A nanobody against a bacterial phosphohydrolase, one change at a time

Our target is a phosphohydrolase from Alphaproteobacteria, or possibly one domain of it. The site is a patchwork of loops, strands and short helical stretches, with charged side chains, greasy ones and exposed backbone.

The target sequence: MDETQHKRPVPAAGVICFRGDDVLLIRRGAPPREGEWSLPGGRIEWGERAADAALRELREETGCEGEIVGLVDVVDGLLGERHYLLVDYAVRWTSGVPTAGDDAREARFAAPAELAGLGLWSETLRVIEAARALMR

Our starting binder, a 116-residue nanobody: EVQLVESGGGLVQAGGSLGLSCSASGLTFSRYNMGWYRQAPGKQREFVARINIDSNTNYADTVKGRFTISRDNAKNTVYLQMNSLKPEDTAVYYCSSYDLDDDAYWGQGTLVTVSS

Structure prediction before any mutation:
């Protein structure tokens, strides 16, 4: 019996890191996502707690440190042939100057007024606003 | 088998317009983000435009205001309308489909030549 068709969701952690009203974003530097804006984040590694993955990805991709404020949502990303399970955390920035990591072209804080023009996924915009509410 | 097939390339004079299309098969098109890249001789492949599953778009600074990406999920097709063409837009244009893990399908490319 060939079991290769038994698909599983891909768990990933996302970081919605605020400095004041501004949210930390990265811009991808390589194809196929070159120039795409997104939240910092990535796959949760085997044996890694989701919150630890969120803070690890924040550091790796942006050079920033933060304090987890809370879990915002678990978002189903049905993209391509994959089911991403995105565990999103609200994070308060504590230190670090945004510096692009290995695969990113840019890391910076974006003002609320900028967000609509960056081509972000509708669910990303929704969770940013949900996270903002947690910060209050 | 996933196939992305670009069409619409050709020779056009500077200031002119050209419409590219990319037909996709073997995938659930509405679940894919789609993009256009280009590669001029001796240069690296560079980003041109993308359109996500919500139809939100993003453009390279060099093409903003001149190029428009769109998609038709019923026809499994992504389009690139190129206006006000310049000689520096000369390149092979590639269609891509992708997800969050940087895995991508690529088309074979279609040549666009813009004469001065």
């Amino acid at each position: 019996m060939d079991e290769t068709q038994h698909k599983r969701p891909v768990p990933a952690a996302g970081v919605i890191c605020f400095r004041g009203d501004d949210v930390l974003l990265i811009r991808r530097g390589a194809p196929p996502r070159e120039g795409e804006w997104s939240l910092p984040g990535g796959r949760i590694e085997w044996g890694e707690r989701a919150a630890d993955a969120a803070l690890r990805e924040l550091r790796e991709e942006t050079g920033c440190e933060g304090e987890i404020v809370g879990l915002v949502d678990v978002v189903d990303g049905l993209l391509g042939e994959r089911h991403y399970l995105l565990v999103d955390y609200a994070v308060r920035w504590t230190s670090g100057v945004p510096t692009a990591g290995d695969d990113a072209r840019e890391a910076r804080f974006a003002a609320p007024a900028e967000l609509a023009g960056l081509g972000l996924w509708s669910e990303t915009l929704r969770v940013i606003e949900a996270a903002r509410a947690l910060m209050r | 088998e996933v196939q992305l097939v670009e069409s619409g390339g050709g020779l056009v004079q500077a200031g002119g317009s050209l419409g590219l299309s990319c037909s996709a098969s073997g995938l659930t098109f509405s679940r894919y983000n789609m993009g256009w890249y280009r590669q001029a001789p001796g240069k690296q492949r560079e980003f041109v435009a993308r359109i996500n599953i919500d139809s939100n778009t993003n453009y390279a600074d060099t093409v903003k205001g001149r190029f428009t990406i769109s998609r038709d999920n019923a026809k499994n097709t992504v389009y690139l309308q190129m206006n006000s063409l310049k000689p520096e837009d000369t390149a092979v244009y590639y269609c891509s489909s992708y997800d969050l893990d940087d895995d991508a399908y690529w088309g074979q490319g279609t040549l666009v030549t813009v004469s001065s």

Numbering is sequential along each chain, with no antibody scheme. Every structure and every effect on binding here comes from computation, not measurement.

At the start, the binder's CDR1 lies along the target's Leu78 to Arg82, while CDR2 reaches Glu36, Leu79 and the stretch from Gly119 to Ser122. CDR3 meets the target's Arg43, Arg82 and Tyr84, and shares the Pro31 to Glu34 loop with the framework. Each round makes a change to the running best, which is initially this design.

We begin in CDR1 with Y32W, and against the running best the predicted advantage goes to the variant. Tyrosine rests against the target's Gly80 and hydrogen-bonds to the backbone of Glu81. Tryptophan gives up that bond but covers both residues, so its broader ring probably suits this patch. We carry Y32W forward.

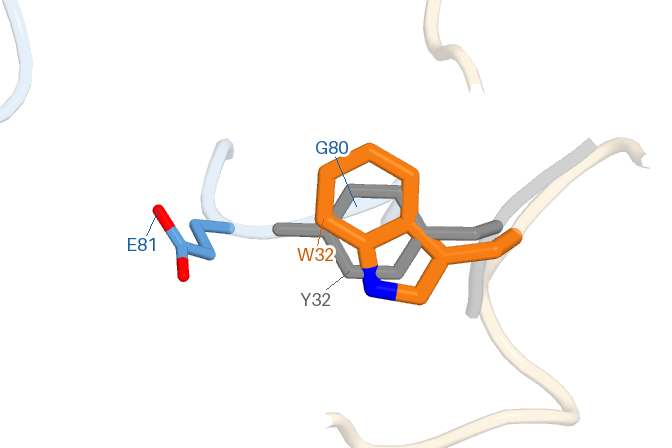
Y32W beside the target's Gly80 and Glu81, with the old side chain gray, the new one orange and target residues blue. Here and below, any dashes link polar atoms that lie close in one sampled model; only those that persist from model to model count as bonds in the text.

Next is I53M, in CDR2, and what it does to predicted binding is weaken it. Isoleucine and methionine both lie against the target's Leu79 and Trp121, so the contacts don't explain the drop. Perhaps a compact, branched side chain fits better than a long, flexible one. Ile53 stays.

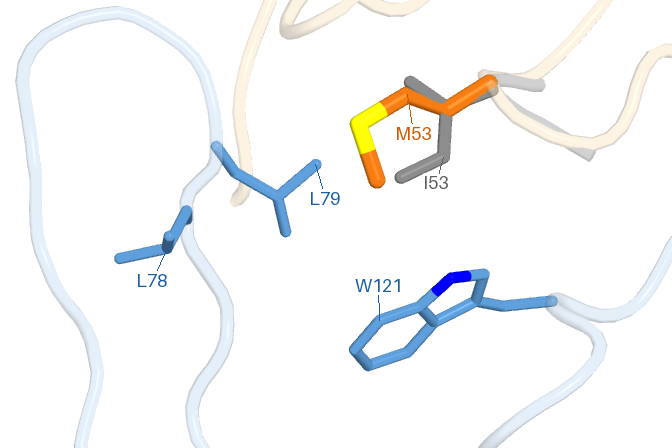
I53M with the target's Leu78, Leu79 and Trp121.

For N58D, also in CDR2, the computed comparison reads as equivalent. Asparagine only grazes the target's Arg27, Gly35, Glu36, Trp37 and Leu118, and aspartate just brushes Arg27 and Gly35. A negative charge near an arginine might sound attractive, but no salt bridge forms. We keep Asn58.

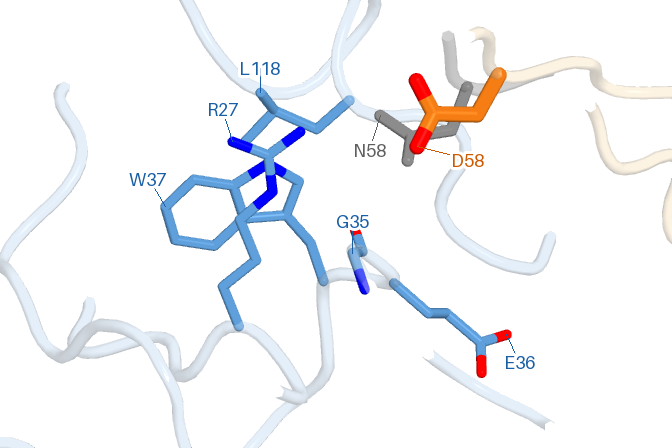
N58D near the target's Arg27, Gly35 and Leu118.

With D101P in CDR3, the binder is predicted to bind much worse. Asp101 forms salt bridges with the target's Arg43 and Arg82, and both touches and hydrogen-bonds to Tyr84. With proline, the complex can't be modelled reliably. Losing the charge and constraining the loop's backbone could both contribute, and we can't separate them. Asp101 remains.

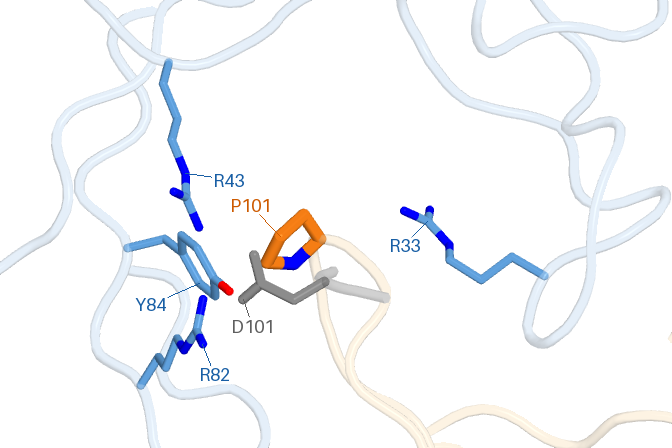
D101P with the target's Arg43, Arg82 and Tyr84.

Nearby comes D99A, which our model suggests enhances recognition of the target. Aspartate sits against the target's Leu79 and forms a salt bridge with Arg82, and alanine keeps only the leucine contact. The binder's Asp101 and Asp103 already pair with that arginine, so another charge may add little, while a methyl group is a natural neighbour for leucine. D99A joins the running best.

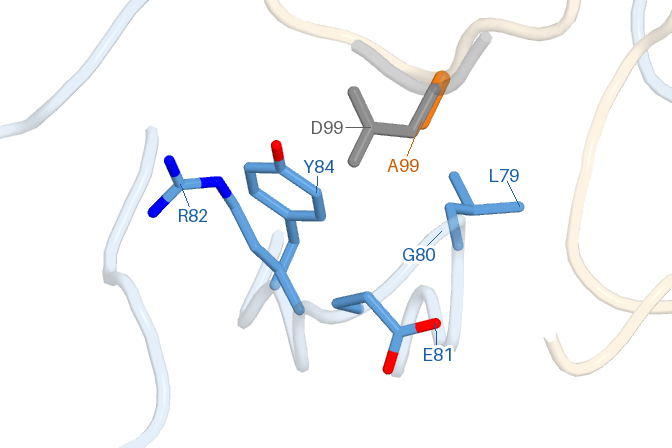
D99A with the target's Leu79, Arg82 and Tyr84.

Back in CDR2, R50Y against the running best gives a predicted advantage to the variant. Arginine touches the target's Glu36 and hydrogen-bonds to the backbone of Glu34. Tyrosine spreads across Gly35, Glu36 and Gly119, and bonds to the backbone of Leu118 and Gly119. The binder's Phe47 also reaches Gly35, and its Asn58 now bonds to Arg27 and Leu118. An uncharged side chain that fits against Gly35 may let this whole face settle in. We adopt R50Y.

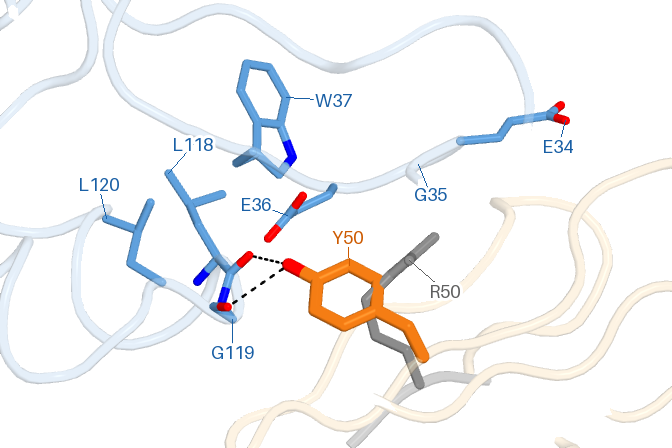
R50Y among the target's Glu34, Gly35, Glu36, Leu118 and Gly119.

Now W32Y restores the original CDR1 residue, and its expected effect is to weaken binding. The smaller ring still meets the target's Gly80 but no longer covers Glu81. That supports our earlier reading, this time with Ala99 and Tyr50 in the binder. Trp32 stays.

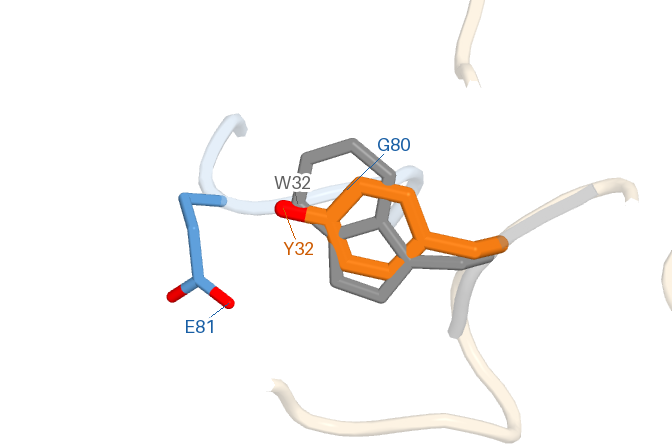
W32Y beside the target's Gly80 and Glu81.

In CDR3, Y98W comes out about equivalent to the running best in the prediction. Tyrosine lies against the target's Pro32 and Arg33. Tryptophan holds on to Arg33, lets go of Pro32 and adds a hydrogen bond to Glu36. Elsewhere, the binder's Asp102 gains a salt bridge with Arg82, while its Tyr37 loses Pro31 and Pro32. The gains and losses seem to cancel, and we keep Tyr98.

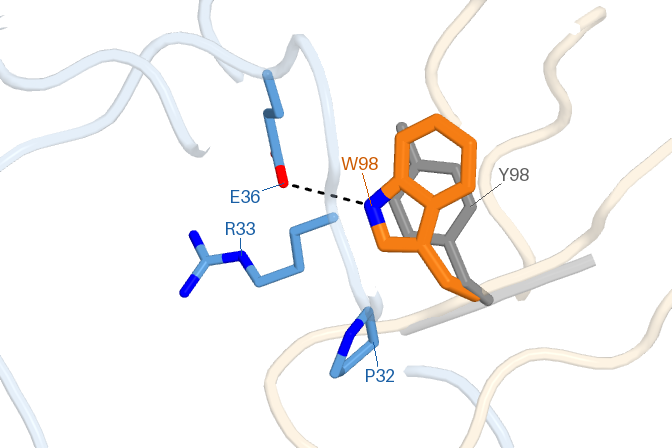
Y98W with the target's Pro32, Arg33 and Glu36.

With L27G in CDR1, predicted binding is far poorer. The binder's Leu27 has no lasting contact with the target, and glycine merely skims Glu81. Yet the binder's Arg31 loses hydrogen bonds to the backbone of Gly80 and Arg82, and its Leu100 loses Leu86. The leucine probably supports the shape of CDR1, which glycine would loosen, so a residue can matter without touching the target. Leu27 stays.

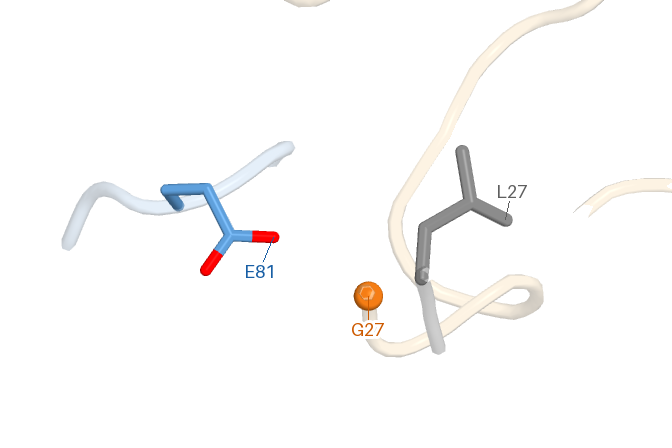
L27G near the target's Glu81.

Then Y50F, which our model suggests hinders recognition. Phenylalanine still covers the target's Gly35 and Glu36, but without the hydroxyl it loses the backbone bonds to Leu118 and Gly119, along with its contact against Gly119. The binder's Tyr59 also loses its backbone bond to Arg27. One reading is that a ring this large earns its place only with a polar tip. We keep Tyr50.

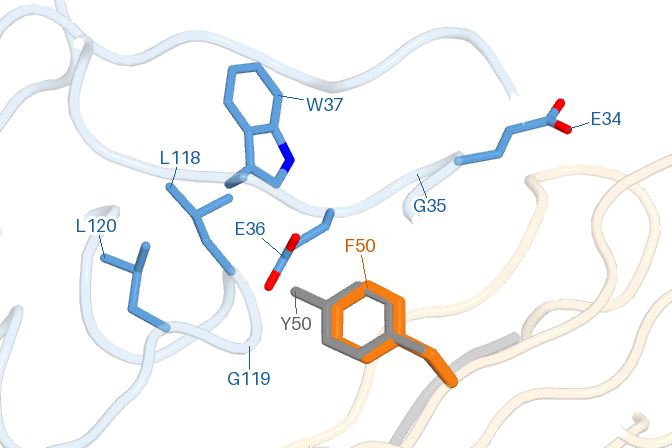
Y50F among the target's Gly35, Glu36, Leu118 and Gly119.

At the same position, Y50W against the running best gives a large predicted advantage to the running best. Tryptophan touches the target's Glu36 and bonds to the backbone of Glu34, as arginine did, but loses tyrosine's hold on Gly35, Leu118 and Gly119. The binder's Phe47, Asn52 and Ile53 lose contacts too, which suggests that the bulky ring unsettles its neighbours. Tyr50 remains.

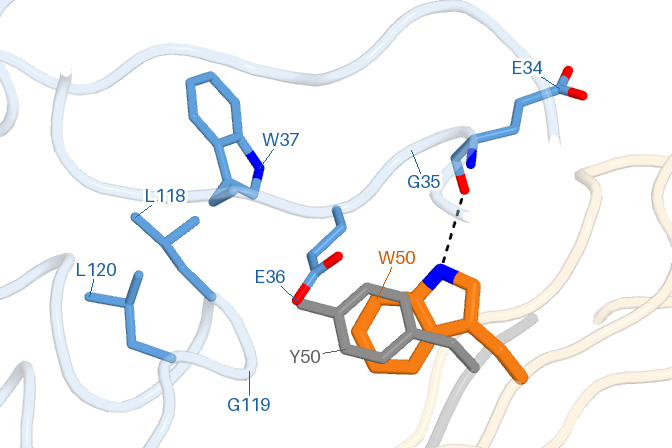
Y50W among the target's Glu34, Gly35, Glu36 and Gly119.

Returning to CDR3, what Y98L does to modelled binding is weaken it sharply. Leucine keeps the target's Pro32 but loses Arg33, and the binder's Ala99 comes away from Leu79. Its Tyr37 loses Pro31 and Pro32, though that also happens with the tolerated tryptophan. Both aromatic residues reach Arg33, so a broad ring against that arginine is probably what counts. Tyr98 stays.

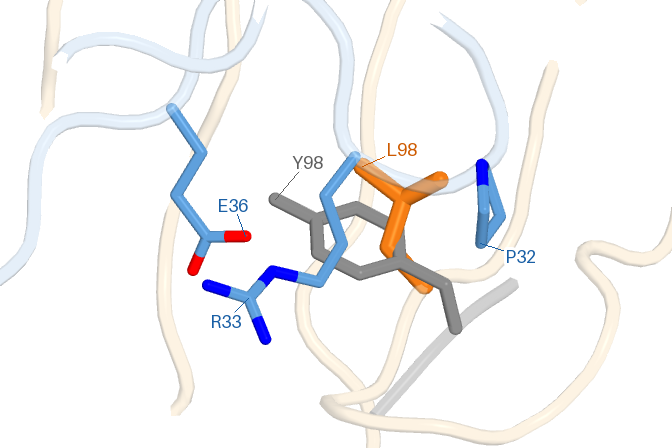
Y98L with the target's Pro32, Arg33 and Glu36.

Further along CDR3, A104R registers as worse in the computed comparison. Either residue touches the target's Pro32, but with arginine the binder's Tyr37 loses Pro31 and Pro32, and its Leu100 loses a backbone bond to Arg33. A long, charged side chain may crowd this proline loop. We keep Ala104.

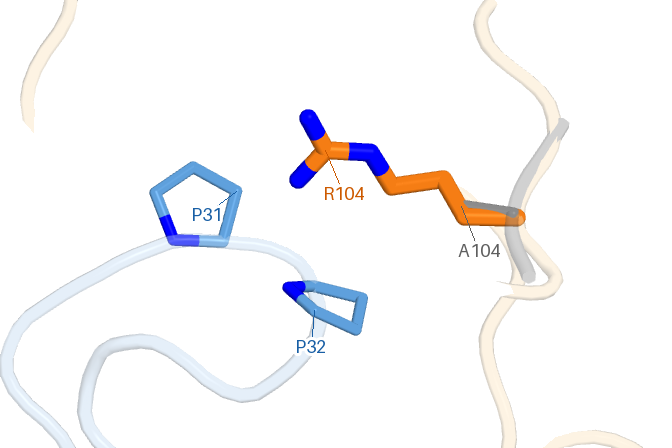
A104R beside the target's Pro31 and Pro32.

With I53F in CDR2, the binder is expected to bind less well. Phenylalanine meets the target's Leu79 and Trp121 just as isoleucine does, and new hydrogen bonds even appear elsewhere in CDR2, although the binder's Tyr105 loses its bond to Glu81. The contacts give no clear explanation, but as with methionine, shape may matter more than greasiness. Ile53 stays.

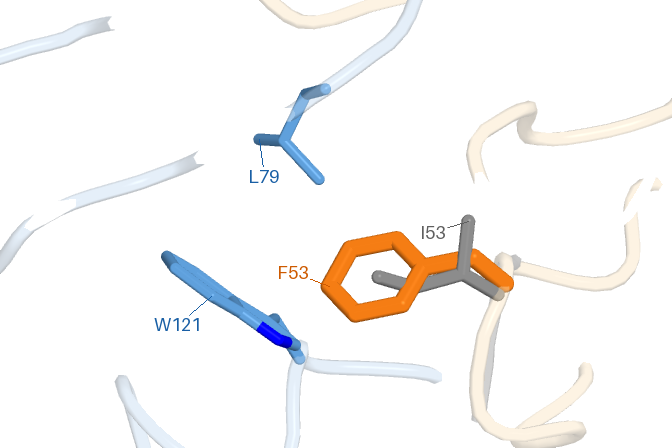
I53F with the target's Leu79 and Trp121.

Next door is N52G, which our model suggests has little effect on recognition. Asparagine hydrogen-bonds to the backbone of the target's Gly119 and Leu120, while glycine makes no stable contact. The binder's Asn56 shifts its own backbone partner from Leu120 to Gly119, perhaps compensating in part. The bonds from Asn52 look dispensable, but with no gain we keep it.

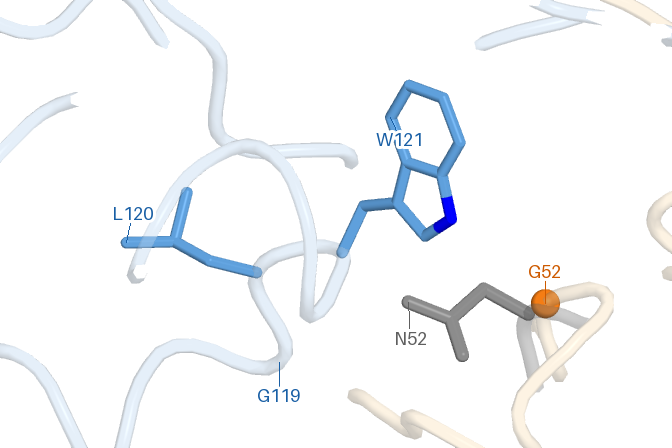
N52G near the target's Gly119, Leu120 and Trp121.

Now Y50L against the running best, and the prediction is roughly a tie. Leucine covers the target's Gly35 and Glu36 without tyrosine's bonds to Leu118 and Gly119, so those bonds can't be essential. Phenylalanine touches the same residues and fares worse, a difference these contacts don't explain. Possibly the smaller leucine simply fits more easily. Tyr50 stays.

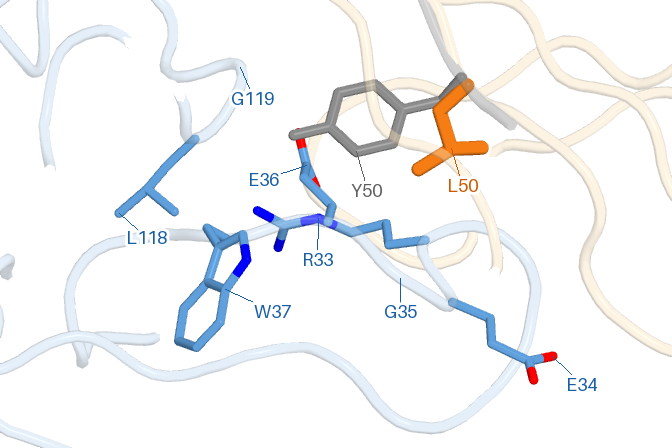
Y50L among the target's Gly35, Glu36, Leu118 and Gly119.

What N52Q does to predicted binding is weaken it. The longer amide leaves the backbone of the target's Gly119 and Leu120, bonding to Glu36 and leaning on Trp121 instead. The binder's Ile53 loses Trp121, and its Asn58 and Tyr59 lose their bonds to Arg27. Since glycine is tolerated, the likely trouble is extra length disturbing the neighbours. We keep Asn52.

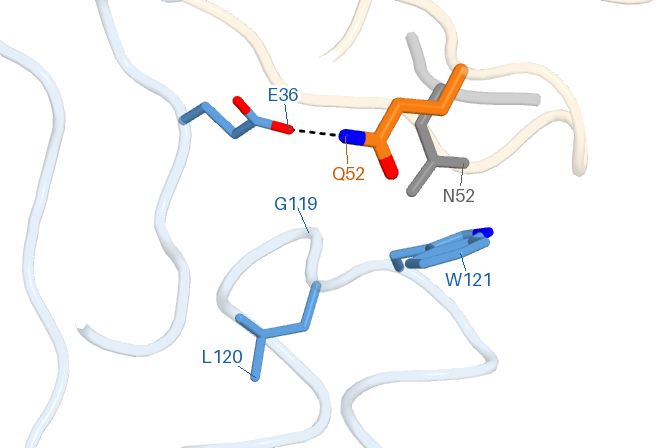
N52Q with the target's Glu36, Gly119, Leu120 and Trp121.

For N56S, also in CDR2, the computed verdict is worse. Serine, like asparagine, touches the target's Gly119 and bonds to the backbone of Leu120. The losses lie elsewhere: the binder's Asn52 lets go of Leu120, and its Asn58 and Tyr59 let go of Arg27. Asn56 may help hold the loop in position, and it stays.

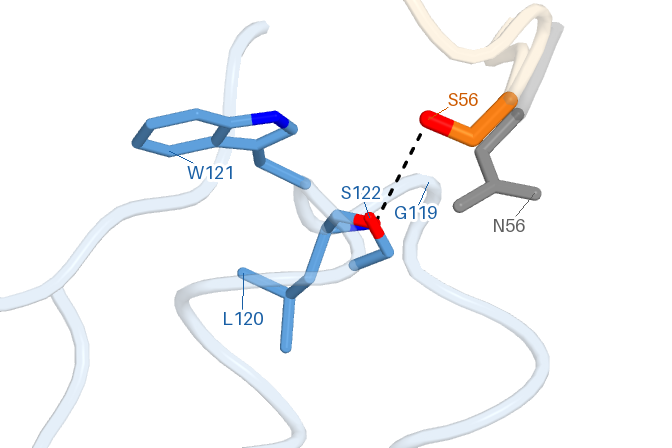
N56S with the target's Gly119, Leu120 and Ser122.

The overall best, then, is Y32W+R50Y+D99A. It has a confidently modelled interface and is predicted to bind far better than the starting design.

Its sequence: EVQLVESGGGLVQAGGSLGLSCSASGLTFSRWNMGWYRQAPGKQREFVAYINIDSNTNYADTVKGRFTISRDNAKNTVYLQMNSLKPEDTAVYYCSSYALDDDAYWGQGTLVTVSS

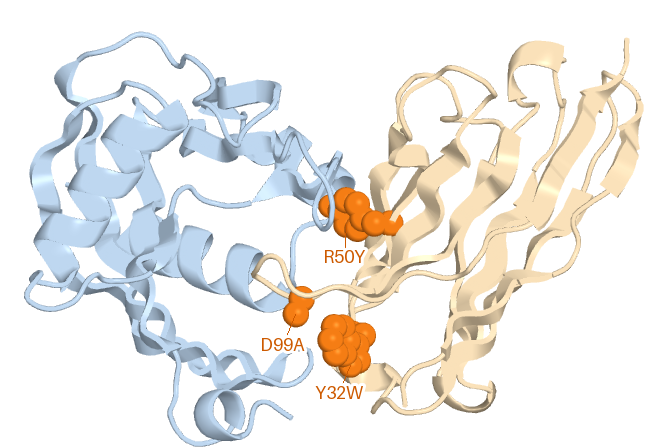
The whole final complex, with the target pale blue, the binder pale orange and side chains that differ from the start as orange spheres.

So what does this target want? In CDR1, the predictions favor tryptophan at binder position 32, covering the target's Gly80 and Glu81, with Leu27 apparently supporting the loop. In CDR2, they favor tyrosine or leucine at 50 against Gly35 and Glu36, isoleucine at 53 against Leu79 and Trp121, nothing longer than asparagine at 52, and asparagine at 56. In CDR3, they favor an aromatic ring at 98 against Arg33, alanine at 99 and 104, and aspartate at 101 facing Arg43 and Arg82. The binder's Arg31, Tyr37, Phe47, Asp54, Leu100 and Asp103 also form part of the modelled interface, though we never vary them.

The predictions argue most strongly against glycine at 27, tryptophan at 50, leucine at 98 and proline at 101, and also against arginine or phenylalanine at 50, bulkier residues at 53 and arginine at 104. Throughout, they tend to favor a side chain that fits its patch and leaves its neighbours in place over one that simply offers another charge or hydrogen bond.